User: My target is a type III secretion system chaperone from Hyphomicrobiales: MPTATYLALIKEMGAHIGLPDMEADEGGYLAITLEKLTLHLQYDEEEDEVALFARLGEVEEDRTEAIYAMLLGANLFWQGTRGATLAIEPSGGSVFFMDRRALPVLRADSLVSWIERFHEMAAYWSNRLAVANEGGPIGVADDEISIPTSDRQTYTISPSFIRG

My starting minibinder is: MRDAQIVVAIGGKNYQLKANSFKNADEALEKILEMGDFTDEEREEAKEFAAAIDAMGDFSYAELYKNR

Here is the predicted structure of the unmutated complex.
Amino acid sequence: MPTATYLALIKEMGAHIGLPDMEADEGGYLAITLEKLTLHLQYDEEEDEVALFARLGEVEEDRTEAIYAMLLGANLFWQGTRGATLAIEPSGGSVFFMDRRALPVLRADSLVSWIERFHEMAAYWSNRLAVANEGGPIGVADDEISIPTSDRQTYTISPSFIRG
Amino acid sequence: MRDAQIVVAIGGKNYQLKANSFKNADEALEKILEMGDFTDEEREEAKEFAAAIDAMGDFSYAELYKNR
């Protein structure tokens, strides 16, 4: 069962984004759909953490080796993920993007910022995966990829969490 | 199945609906479009939301996480 601290955090986040009645469900779960992706926010009672994750798509069967190498390369020292992790679901070939934070370090404003930054990177990798699945560049593109920096003025991101 | 709130951003505004208030992506889209007066571009954004909801399917990601 989610702690009172987590429930209050979600309520305060809702107020920041113009949804004062926002609540997680009884299990501590909330879904946030931004443009083309659904982000999943889940309280982890055992670790006292918040998990944030998204399914980015599937890997085309005839390109798995190259795509897996691309995903693993991005994870190396988190150079392509801003601290999050790219992974595959073994049974279905789904690609997930995932992160987690200890509940005590989160505040409503940092939670909103974390979700926005996570979404930017998830959207980037969802697009990279789609291009790779269609036969587009993989290895050569690593040198040509403009990885989003901490300054995001170069990318157009829908202002999904802009306060109302 | 799921009793979760879903937050949707369309045209710079946030909206919410309950996961158990619709059966499929088409029904979710109808509910979103009832929440305001949307431009044609915003209607296309709402379709992207419906596609993302459809990707959630019957498979519960909360159950996937629990079984890790």

Where does it sit?

Advisor: Its first strand pairs with the target's backbone at A31 and T33. Its second helix meets target T33, K36 and T38, and its third covers the sheet around target H40, F53 and F96. All structures and outcomes here are computed, not measured.

User: Does E48Q+I53M+Y65M make it stickier?

Advisor: No, it is predicted to be about equally sticky, so the start remains the parent, the design to beat. Binder M65 gives up tyrosine's packing and hydrogen bond to target D44, and binder R68 loses its salt bridge. New packing of M53 against target T33 may compensate.

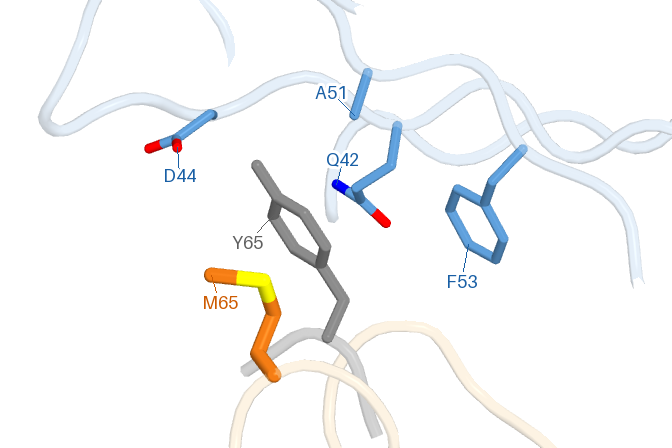
Y65M, with the old side chain gray, the new orange, and target Q42, D44, A51 and F53 blue. Dashes in these pictures mark polar contacts in a single prediction; some don't hold up in repeat predictions, and the text doesn't count them.

User: Predict the effect of M56E+Y61L+K66R on complex formation.

Advisor: It is predicted to be favoured, making this the parent. Binder R66 gains a hydrogen bond to target Q42, the smaller L61 still meets target H40, R55 and F96, and E56 retains target T38. No substitution earns the credit alone.

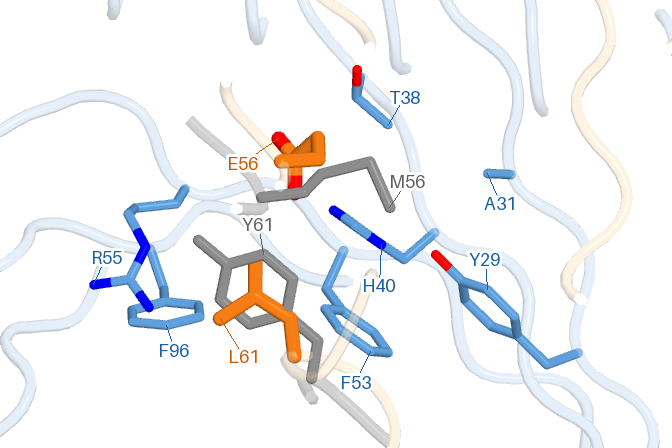
Y61L and M56E beside target T38, H40, R55 and F96.

User: Does D3K+N14L+L64I hurt or help binding?

Advisor: It hurts predicted binding. Leucine at binder position 14 cannot reproduce asparagine's hydrogen bond to the backbone of target I17, and leaves target F161. Binder I64 also loses leucine's faint contacts.

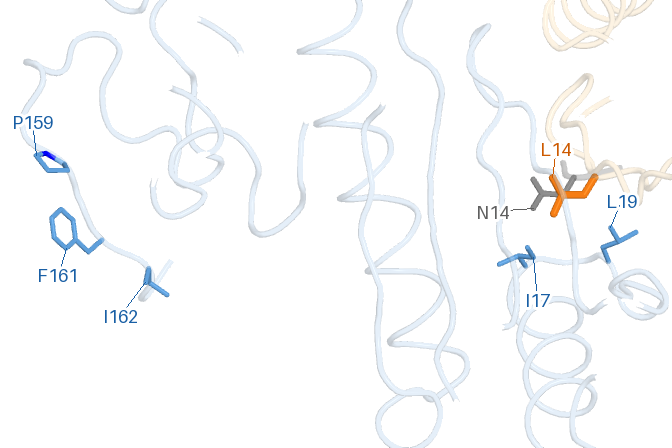
N14L beside target I17, L19 and F161.

User: Would one expect M1P+E56A to bind less well than the parent?

Advisor: Yes, the prediction is for weaker binding. Binder position 1 has no stable contact either way, while A56 no longer reaches target T38, making that shortening the likelier cause.

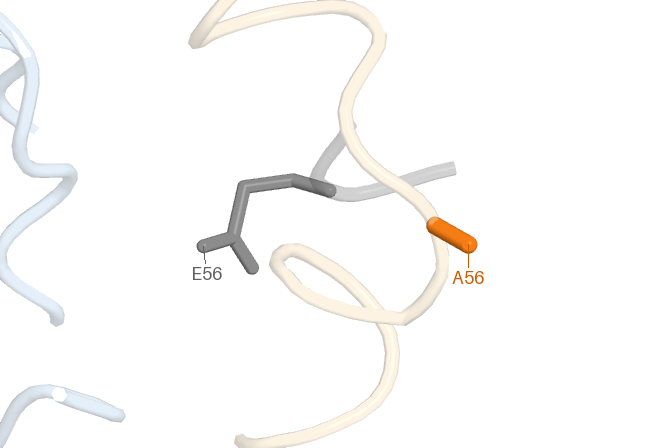
E56A, with the old binder laid onto the new pose.

User: Can I order Q16A+L61A without worrying about losing binding?

Advisor: Yes, binding is predicted to improve, and both carry forward. Binder A16 keeps target L19, and A61 keeps target H40 and F96. Binder Q5 gains a hydrogen bond to the backbone of target E23, so the smaller side chains may let the binder settle differently.

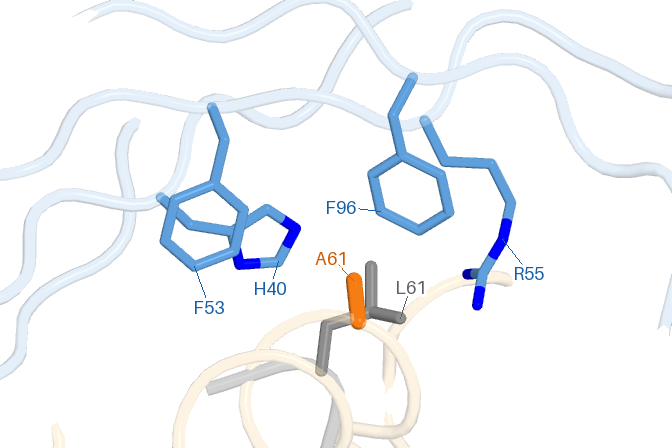
L61A beside target H40, F53, R55 and F96.

User: Does D3P+A62L make the binder stickier?

Advisor: No, it is predicted to be far less sticky. Both new residues touch target Y29, while binder M1 and A4 lose it. Proline's rigidity or leucine's bulk may disturb the fit around that ring.

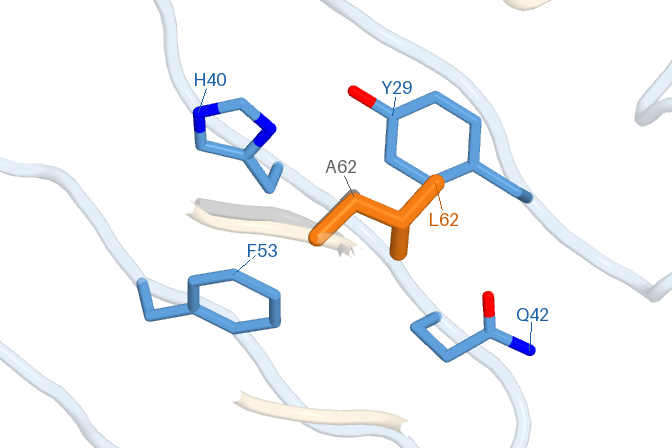
A62L beside target Y29, H40, Q42 and F53.

User: Predict how L64K affects complex formation.

Advisor: It is predicted to be disfavoured. Lysine forms a salt bridge with target E89 but abandons target F96, and binder S60 loses its hydrogen bond to target R55. Nonpolar packing seems worth more here than a charge pair.

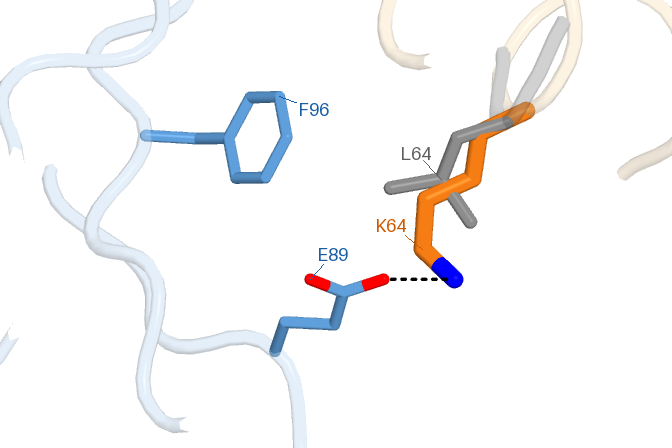
L64K beside target E89 and F96.

User: Say whether A16F+A62G hurts or helps.

Advisor: It hurts predicted binding greatly. The parent's alanines rest against target L19 and Y29, respectively. Phenylalanine might crowd the interface and glycine loosen the third helix, but the variant cannot be placed reliably, so contacts offer no explanation.

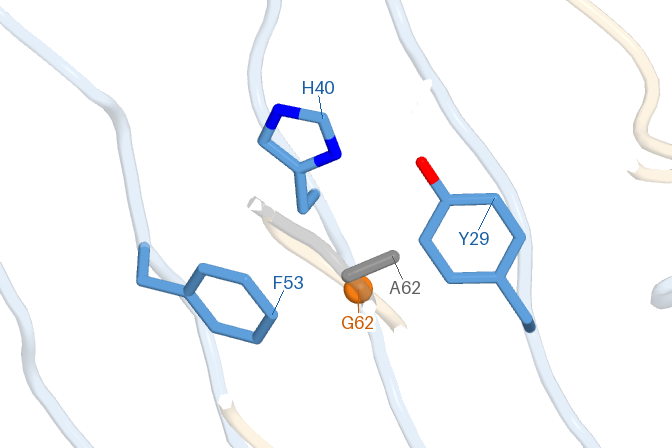
A62G beside target Y29, H40 and F53.

User: Would you expect E56I+Y65W to bind less well than the parent?

Advisor: Yes, it is expected to bind less well. In this parent, E56 hydrogen-bonds to target H40 and pairs with target R55, whereas isoleucine only grazes the surface. Binder W65 preserves aromatic packing but loses the hydrogen bond to target D44. Either polar loss could matter.

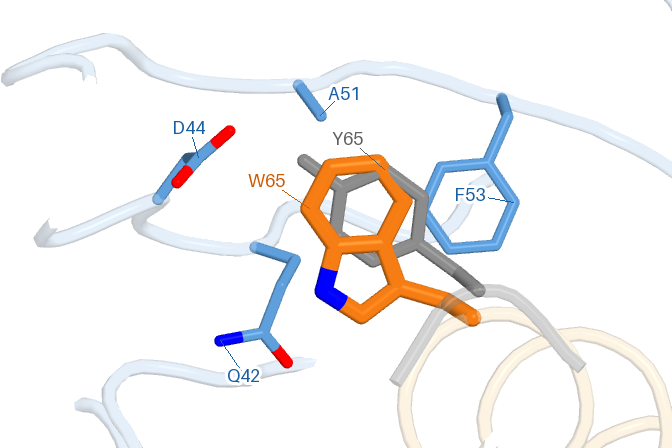
Y65W beside target Q42, D44, A51 and F53.

User: Can I order G12A without losing binding?

Advisor: Yes, predicted binding holds steady, though the parent stays. Either loop residue merely brushes target S160. Binder E56 loses its salt bridge to target R55, suggesting that pairing is dispensable.

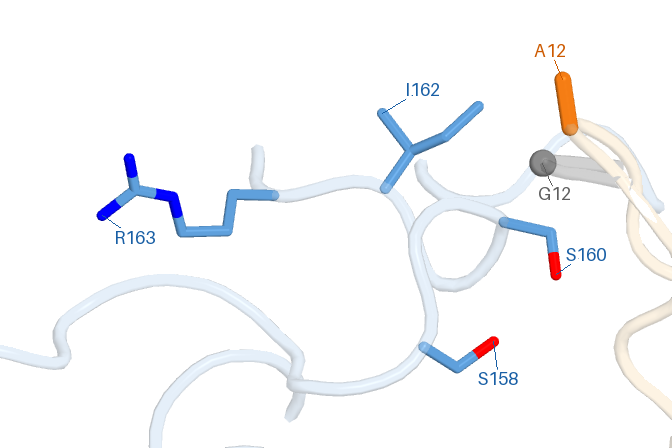
G12A beside target S160 and R163.

User: Does R68N make the binder stickier?

Advisor: No, it is modelled as less sticky. The shorter, neutral asparagine loses the salt bridge to target D44. That probably explains the drop, although the first trial absorbs the same loss amid other changes.

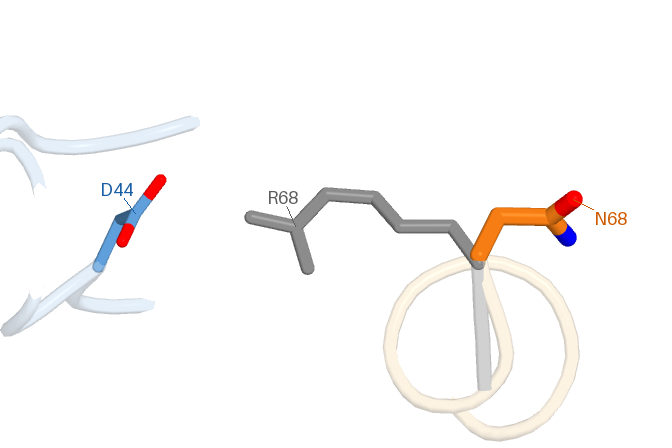
R68N beside target D44.

User: Predict the outcome of F49L on complex formation.

Advisor: It is predicted to be strongly favoured, and this becomes the parent. Leucine touches target T33, L34 and E35, just as phenylalanine does. Binder V7, E48 and A52 gain packing against target M22, K36 and L37, respectively, suggesting that less bulk lets the second helix seat better.

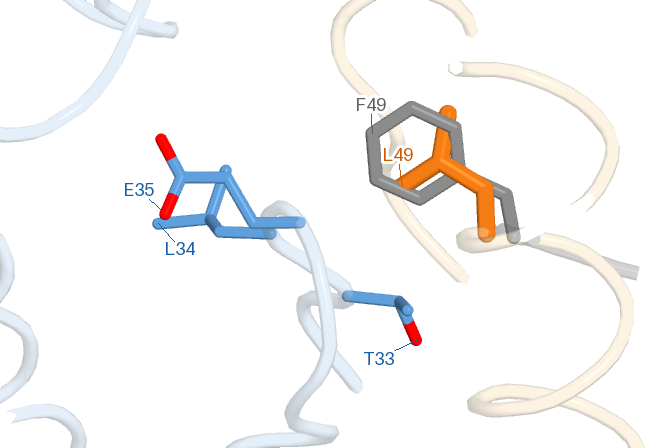
F49L beside target T33, L34 and E35.

User: Does Q5D+G12I+L64H hurt or help?

Advisor: It hurts predicted binding severely. In the parent, Q5 hydrogen-bonds to the target backbone at D21 and E23, and L64 lies against target E89 and F96. Aspartate might be repelled by that acidic loop, but with no trustworthy pose, the cause stays open.

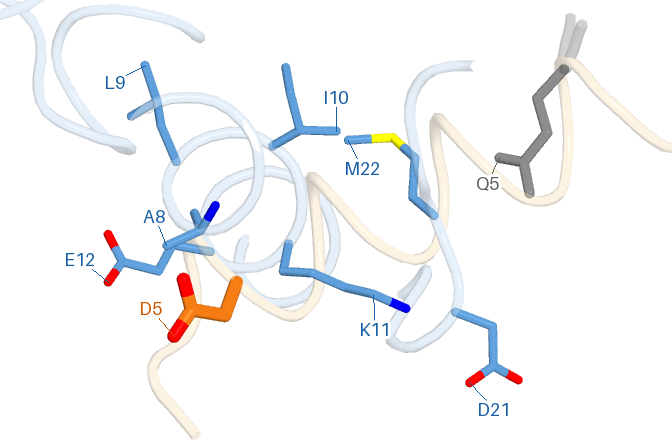
Q5D, laid onto the parent's pose, with target residues including K11, E12, D21 and M22.

User: Would one expect R2K+N14L+A61I to bind less well than the parent?

Advisor: Yes, it is predicted to bind much more weakly. Binder K2 loses arginine's salt bridge to target D25 and packing against target Y29, while L14 forfeits hydrogen bonds to the target backbone at I17 and F161. Binder I61 adds target F53 and R55 without rescuing the design.

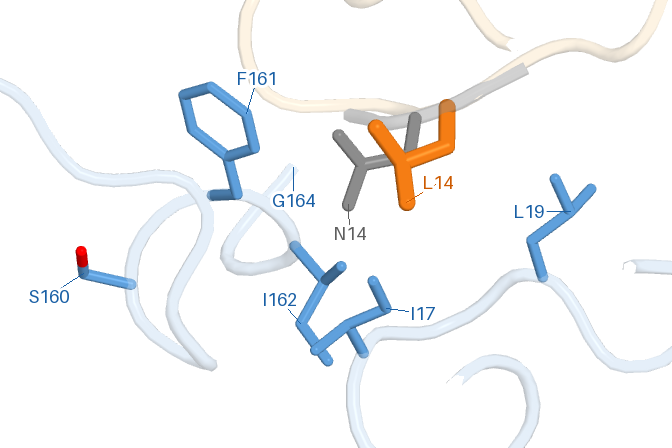
N14L beside target I17, L19, F161 and I162.

User: Can I order E45Q+A61M+Y65Q without risking binding?

Advisor: No, predicted binding drops. Binder position 45 stays off the interface, and M61 trades target H40 for F53. Binder Q65 retains only target F53, losing the hydrogen bond to target D44. Added bulk or the missing ring could be responsible.

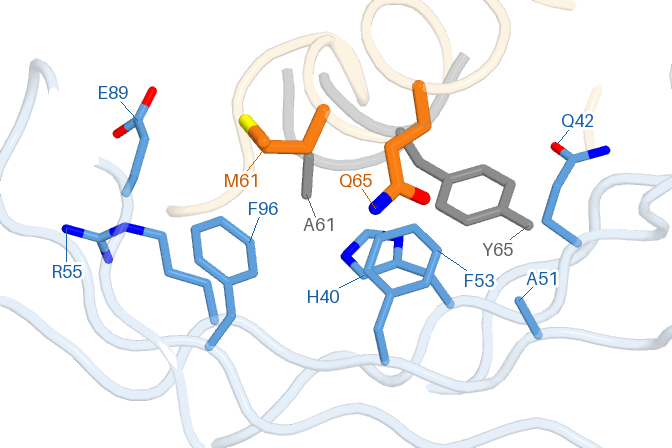
Y65Q and A61M beside target H40, Q42, F53 and F96.

User: Does A52E make the binder stickier?

Advisor: No, it is predicted to be less sticky. Glutamate adds contact with target T33 and hydrogen bonding to target T38, but binder E48 and E56 lose packing against target K36 and H40, respectively. The longer side chain may displace its neighbours.

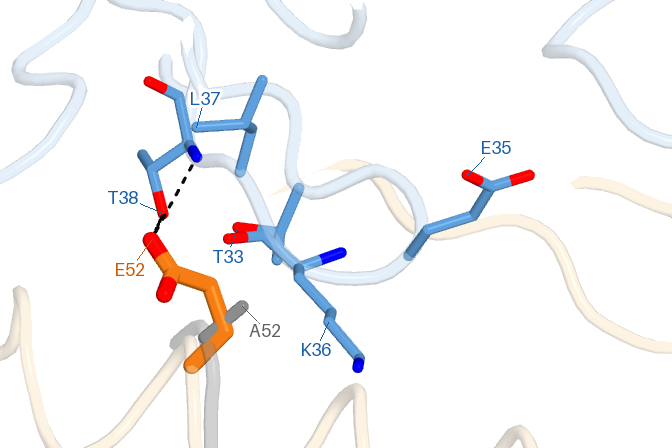
A52E beside target T33, K36, L37 and T38.

User: Which design is best overall?

Advisor: The one carrying Q16A+F49L+M56E+Y61A+K66R, predicted to bind far better than the start, with a confidently modelled interface: MRDAQIVVAIGGKNYALKANSFKNADEALEKILEMGDFTDEEREEAKELAAAIDAEGDFSAAELYRNR

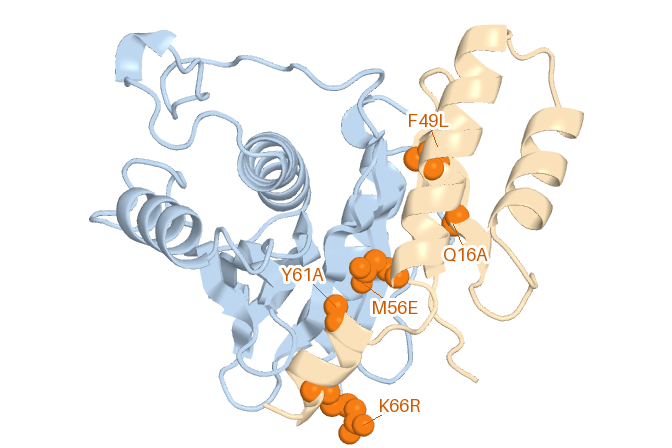
The final complex, with the target pale blue, the binder pale orange and changed side chains as orange spheres.

User: What does this target want from a binder?

Advisor: The predictions favour strand pairing through binder Q5 and V7, with the amide side chains of Q5 and N14 bonding to the target's backbone.

In the binder's second helix, they favour leucine over phenylalanine at 49, the one gain traced to a single substitution, alanine at 52, and probably glutamate at 56. In the third helix and tail, they favour nonpolar L64 against target F96 and positive R68 beside target D44. Alanines at binder 61 and 62 and tyrosine at 65 also look suitable, though that evidence comes from combined substitutions, and one trial tolerates losing the tyrosine.

Avoid crowding the small helix positions, replacing backbone-bonding amides with nonpolar groups, or gaining a polar contact at the expense of existing packing.